Scientist: The target is a bacterial histidine kinase: MTQSLLAQQIDALLTGETNQMANLANASALLNDSLTDINWVGFYLYQADANELILGPFQGKVACMHIKVGQGVCGTAFANKEVLRVANVHEFAGHIACDSASNSEIVLPLHNAAGDLIGVLDIDSPSLDRFSQADEAVLAEFEQALAKHL

The starting minibinder is: SREKNPEVYKQAYKAIKENPEEVKKFLRKYGYKVSDDAGVEELEEIFENDPQIMVRVLLDIQRLLRQ

Structure prediction before any mutation:
Amino acid sequence: MTQSLLAQQIDALLTGETNQMANLANASALLNDSLTDINWVGFYLYQADANELILGPFQGKVACMHIKVGQGVCGTAFANKEVLRVANVHEFAGHIACDSASNSEIVLPLHNAAGDLIGVLDIDSPSLDRFSQADEAVLAEFEQALAKHL
Amino acid sequence: SREKNPEVYKQAYKAIKENPEEVKKFLRKYGYKVSDDAGVEELEEIFENDPQIMVRVLLDIQRLLRQ
């Protein structure tokens, strides 16, 4: 099965690079360049000592630095190990408003090459219901390709 | 390699065919020595041997065409 163009782009871009921070930084840059109608894209990384997500590489305006596991869209997606697509963030129970311009959001669990859950990929849009099931499928393939380099 | 990522290489080869002068210009900006008369095969070989540069140049071309 042929992976999406976006997944192939990140796999090729990260060829030969083993530095996780660099790879996440370029992943956020590629997504920001490739996706329309978004205002934030980036990663939160799990910190086992504090049982929280800490802000990783991203593109967009300043953001929350710490998110507790189970809180907000990111904390809930991480805790439940599931993709969350939120058509209206203002209707999400426990939403954390890191950027007042965001109206919809998709969060995908992020894995490393060993398959361990290491954080989340988080993408916001100023539009409501920006992320479709088709968008989710493309982003899931992107995460799978990225994970091979983490 | 192009076997691993066939669709991005298809786009990269299309960029060489359709915008060869822009591809050469971006490659030079990244430090490649590319003559004015470099052929398609030389450019394709660079992309096959340097996937990171291939993606960077492809994105540069796409950004240019969006303007």

All structures and outcomes here are model-based predictions, untested by experiment.

How does the binder with Asn5→Glu compare with the starting design?

Colleague: It is predicted to bind more weakly. Asn5, in a binder loop, rests against target Gln8 and Asp11 and hydrogen-bonds to Asp11. With glutamate, no reliable binding pose emerges, possibly because its negative charge repels that aspartate.

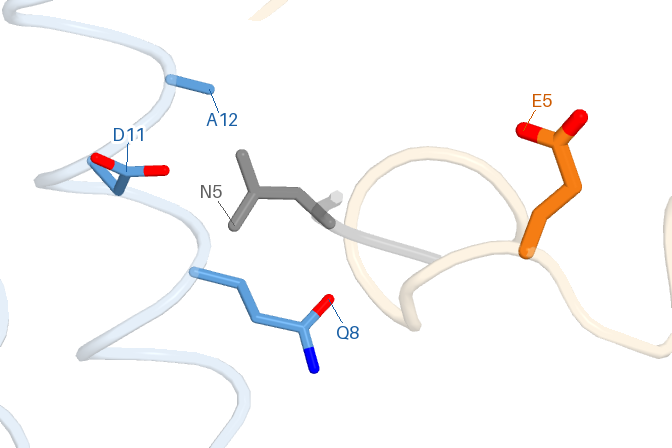
Asn5→Glu is overlaid on the earlier pose, with the old side chain gray, the new one orange, and target Gln8, Asp11 and Ala12 blue. Dashes in these pictures mark polar contacts in a single prediction; the text follows the consensus of the predictions, so the two can differ.

Scientist: Does Val8→Phe improve binding over the start?

Colleague: No, predicted binding declines. Val8, in the binder's first helix, sits against target Gln8 and Gln9, with a backbone hydrogen bond to Gln8. The variant cannot be placed with confidence, so the ring may be too bulky there.

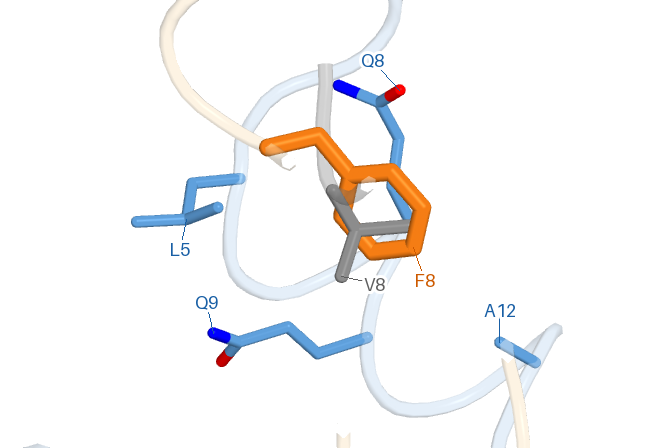
Val8→Phe is shown with target Leu5, Gln8, Gln9 and Ala12.

Scientist: Does Leu59→Glu make the binder hold more tightly or more loosely?

Colleague: More loosely, as modelled. Both side chains reach from the binder's fourth helix to target Leu30, but glutamate brings a negative charge near target Asp33, and binder Glu7 loses touch with target Thr2. Trading a hydrophobic pairing for repulsion is the likely cost.

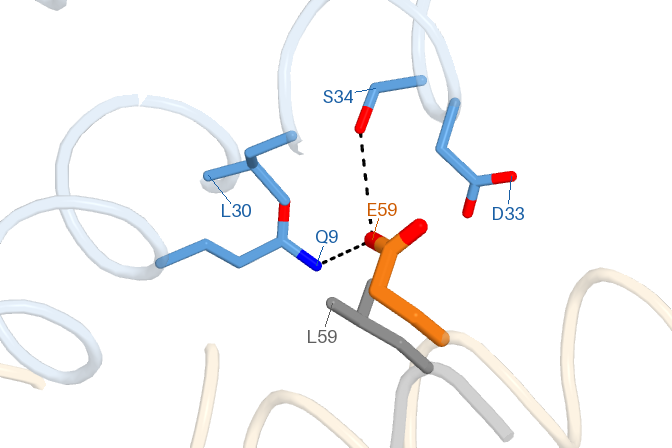
Leu59→Glu is shown with target Gln9, Leu30, Asp33 and Ser34.

Scientist: How does Pro51→Tyr change affinity?

Colleague: It is expected to lower it. Either residue, in the fourth helix, contacts target Ala12 and Thr15. Binder Gln11 and Arg66 gain hydrogen bonds to target Gln9 and the Asp33 backbone, respectively, while binder Val8 loses its backbone bond to target Gln8. These mixed changes don't clearly explain the decline.

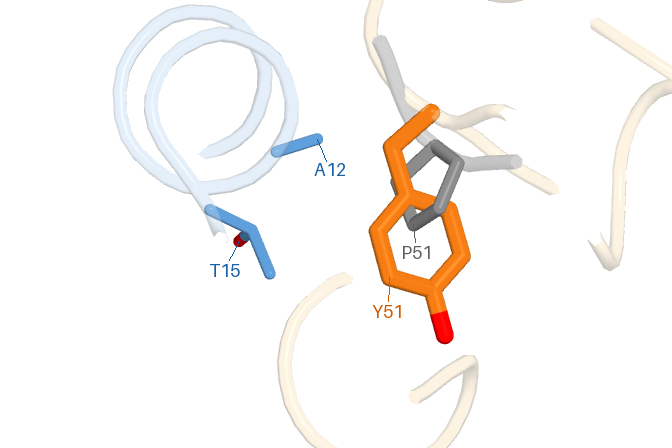
Pro51→Tyr is shown with target Ala12 and Thr15.

Scientist: Describe how Glu7→Ala/Arg56→Phe binds compared with the start.

Colleague: It is predicted to bind more weakly. In the first helix, alanine keeps the backbone hydrogen bond to target Gln8 but gives up glutamate's packing against Thr2 and Gln8. In the fourth, phenylalanine settles against target Leu13, which arginine only grazes. The loss may outweigh the gain, but this trial cannot separate the swaps.

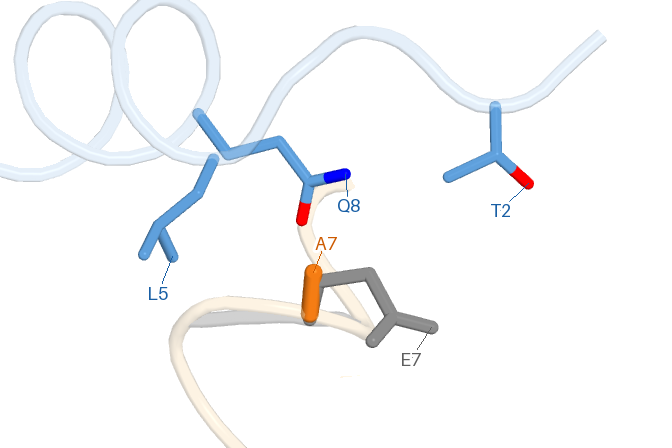
Glu7→Ala is shown with target Thr2, Leu5 and Gln8.

Scientist: Is binding improved with Val8→His?

Colleague: No, predicted binding falls sharply. Valine's contacts with target Gln8 and Gln9 give way to an uncertain pose. Histidine is larger and more polar, and either property could spoil the fit.

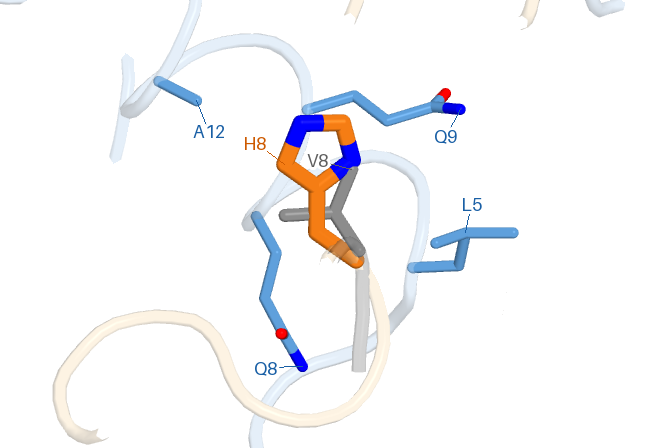
Val8→His is shown with target Leu5, Gln8, Gln9 and Ala12.

Scientist: Does the Val8→Trp variant bind more tightly or more loosely?

Colleague: Far more loosely, by prediction, so the start remains the best design so far. Again, no dependable pose replaces valine's fit against the two target glutamines. All three rings fare badly, suggesting that space is limited.

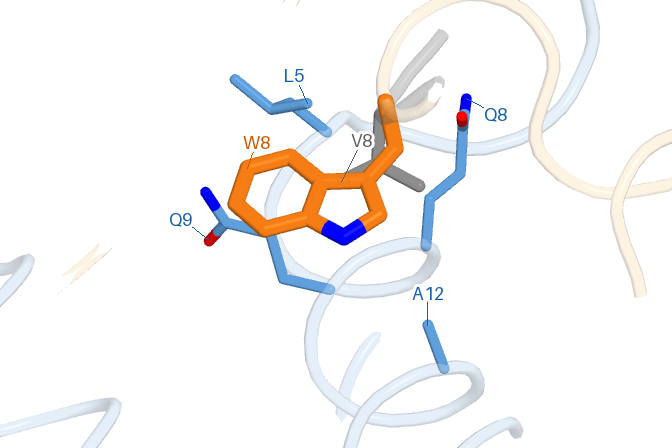
Val8→Trp is shown with target Leu5, Gln8, Gln9 and Ala12.

Scientist: What does Gln11→Met do to affinity?

Colleague: Predicted affinity is about unchanged, and the swap is not kept. Both residues lean from the first helix onto target Leu5, though binder Glu7 loses its contact with target Thr2. Extra hydrophobicity seems to add little here.

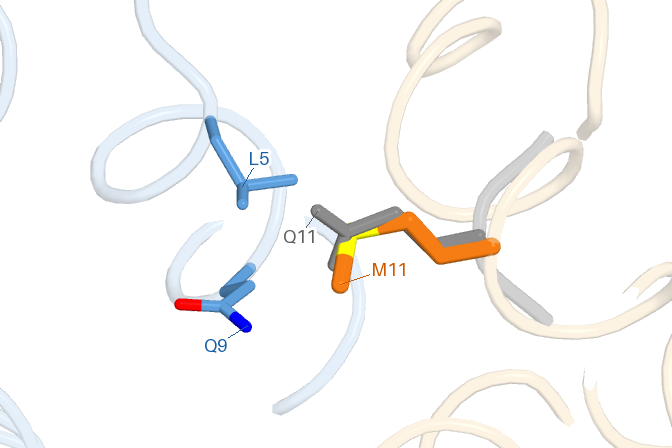
Gln11→Met is shown with target Leu5 and Gln9.

Scientist: How does Gln52→Ser compare with the start?

Colleague: It is predicted to bind more tightly and becomes the best design so far. Glutamine, in the fourth helix, simply rests on target Leu13. Serine keeps that contact and adds two hydrogen bonds, one to the Leu13 backbone and one between its own backbone and that of target Ala12. The short side chain probably allows a closer approach. Binder Arg56 also settles onto Leu13, while binder Asn5, Glu7 and Val8 lose packing against target Asp11, Thr2 and Gln9, respectively.

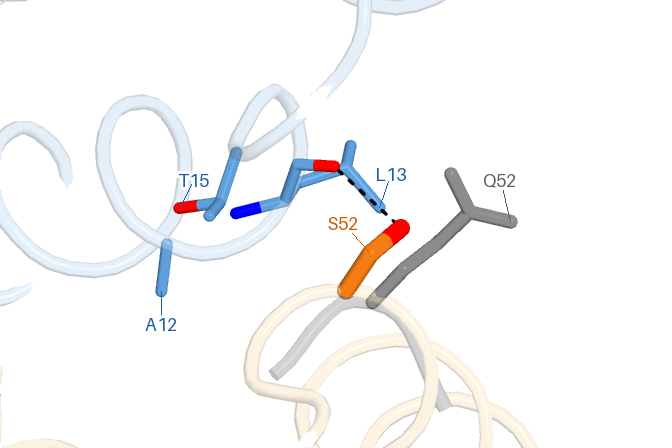
Gln52→Ser is shown with target Ala12, Leu13 and Thr15.

Scientist: With Ser52 carried forward, does Arg63→Lys improve binding?

Colleague: No, computed binding is on a par, and arginine stays. It forms a salt bridge from the fourth helix to target Asp33, whereas lysine makes no lasting contact. That bridge apparently contributes little.

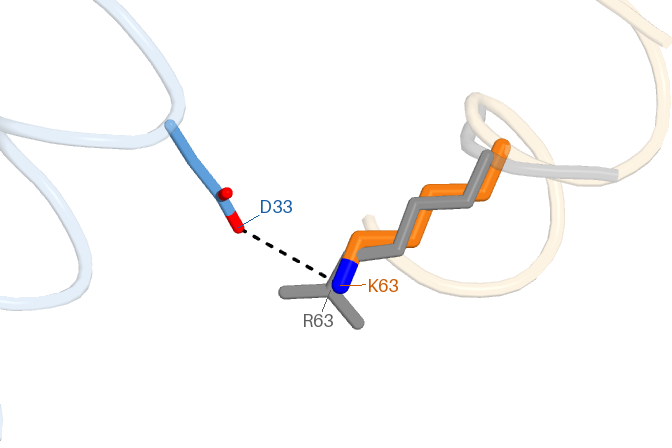
Arg63→Lys is shown with target Asp33.

Scientist: Is binding tighter or looser with Ser52→Asp?

Colleague: Looser, as modelled. Aspartate retains the backbone bond to target Ala12 and the packing against Leu13, but loses the hydrogen bond to the Leu13 backbone. Serine's hydroxyl can donate a hydrogen to a backbone carbonyl and a carboxylate cannot, which may explain the difference.

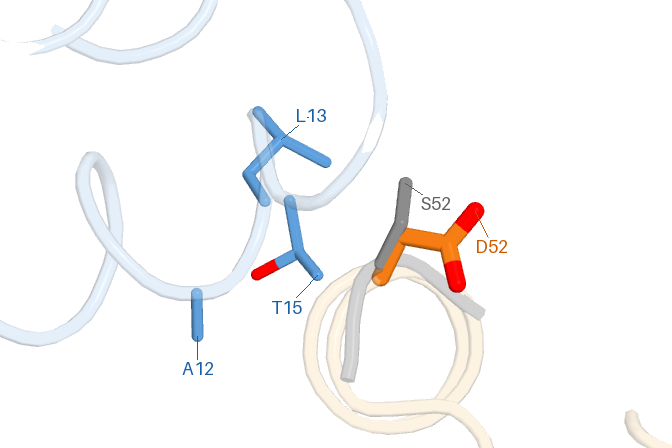
Ser52→Asp is shown with target Ala12, Leu13 and Thr15.

Scientist: How does Lys4→Gln change affinity?

Colleague: It is expected to leave it about the same, so lysine stays. This loop residue forms a salt bridge with target Asp11 but also lies near the positive target Lys148. Glutamine only brushes target Gln8 and Asp11, and binder Arg63 loses its bridge too. Lost attraction and relieved repulsion may roughly cancel.

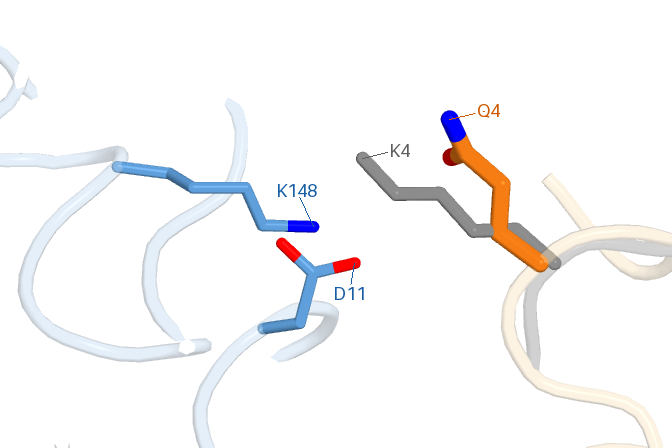
Lys4→Gln is shown with target Asp11 and Lys148.

Scientist: Describe how Asn5→Pro binds compared with the best design so far.

Colleague: It is predicted to bind far more weakly. Asparagine touches target Gln8 and hydrogen-bonds to Asp11, while proline holds no stable contact. Binder Glu7 and Val8 pick up target Leu5, and Glu7 stops packing against Gln8. Proline's rigid backbone may reshape the loop and shift the neighboring helix.

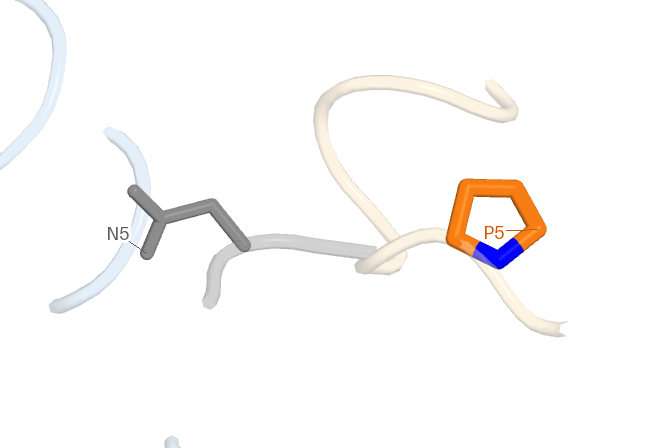
Asn5→Pro is shown with the old binder overlaid on the new pose and no target residue near enough to draw.

Scientist: Does Val8→Ala improve binding?

Colleague: No, predicted binding declines. Alanine keeps both the backbone hydrogen bond and the packing with target Gln8, so the contacts alone don't explain it. Taken with the rings, it suggests a space that valine fills and alanine underfills.

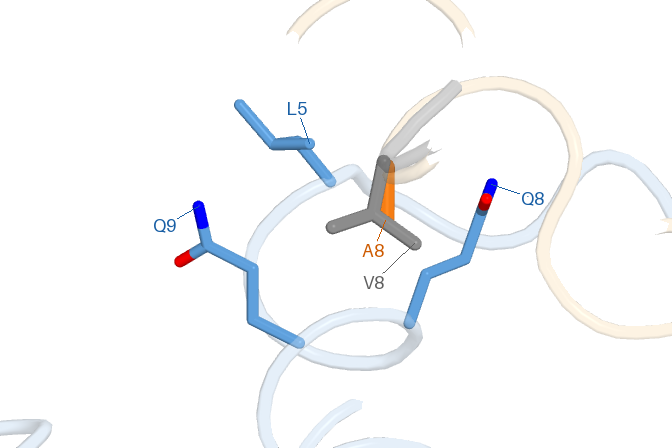
Val8→Ala is shown with target Leu5, Gln8 and Gln9.

Scientist: Does the Glu7→Leu variant bind more tightly or more loosely?

Colleague: More tightly, by prediction, and Leu7 joins Ser52 in the best design so far. Leucine preserves glutamate's packing and backbone hydrogen bond with target Gln8 and also reaches Thr2 and Leu5. A sizeable hydrophobic side chain probably covers this partly nonpolar patch better than a charged one.

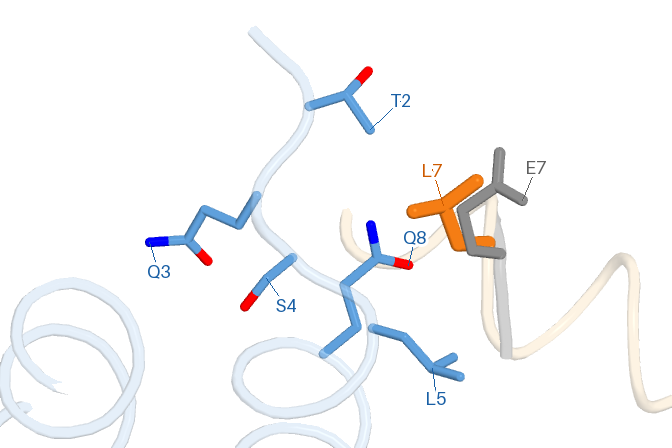
Glu7→Leu is shown with target Thr2, Gln3, Ser4, Leu5 and Gln8.

Scientist: How does Asn5→Tyr/Tyr9→Phe change affinity?

Colleague: It is predicted to raise it, and both swaps are kept. Tyr5 gives up asparagine's hydrogen bond to target Asp11 but lies across Ala12 as well as Gln8 and Asp11. Binder position 9, in the first helix, has no persistent target contact before or after. Binder Pro6 and Val8 gain packing against target Gln8 and Gln9, respectively, while binder Lys4 loses both its salt bridge and its proximity to target Lys148. Broader packing could explain the gain, but neither swap is tried alone.

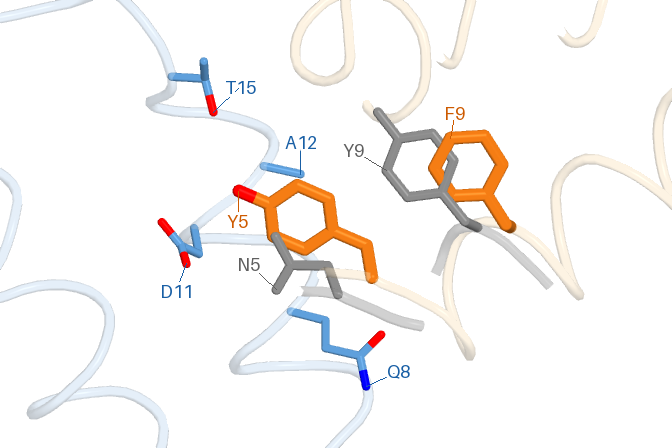
Asn5→Tyr/Tyr9→Phe is shown with target Gln8, Asp11, Ala12 and Thr15.

Scientist: Which design is best overall?

Colleague: The one carrying Asn5→Tyr/Glu7→Leu/Tyr9→Phe/Gln52→Ser. It is predicted to bind far better than the start, with a confidently modelled interface.

Its sequence is: SREKYPLVFKQAYKAIKENPEEVKKFLRKYGYKVSDDAGVEELEEIFENDPSIMVRVLLDIQRLLRQ

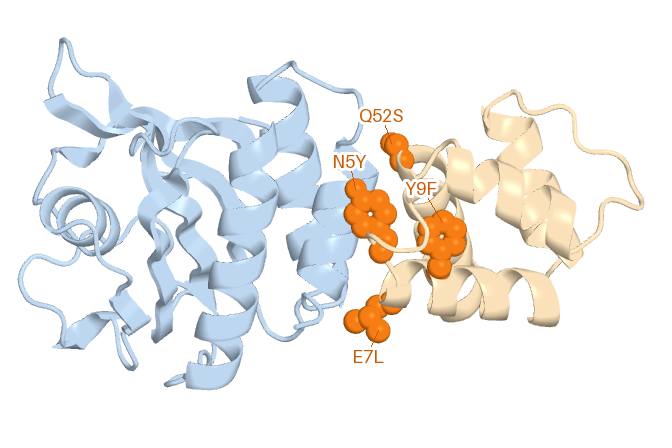
The whole final complex shows the target in pale blue, the binder in pale orange, and side chains that differ from the start as orange spheres.

Scientist: What does this target want from a binder?

Colleague: The predictions favor close packing along the target's stretch from Thr2 to Thr15. In the binder's loop and first helix, that means hydrophobic leucine at 7, compact valine at 8, and tyrosine at 5, at least alongside Phe9. Position 11 accepts glutamine or methionine.

In the fourth helix, they favor proline at 51, a small hydrogen-bond donor at 52 to meet the target backbone, and leucine at 59 against target Leu30. Binder Val55 and Arg56 also cover target Leu13, though neither is varied alone. The salt bridges from binder positions 4 and 63 seem to matter less.

The predictions argue against rings or alanine at binder position 8, proline at 5, tyrosine at 51, and acidic side chains at 5, 52 or 59, where they would face the target's aspartates or backbone.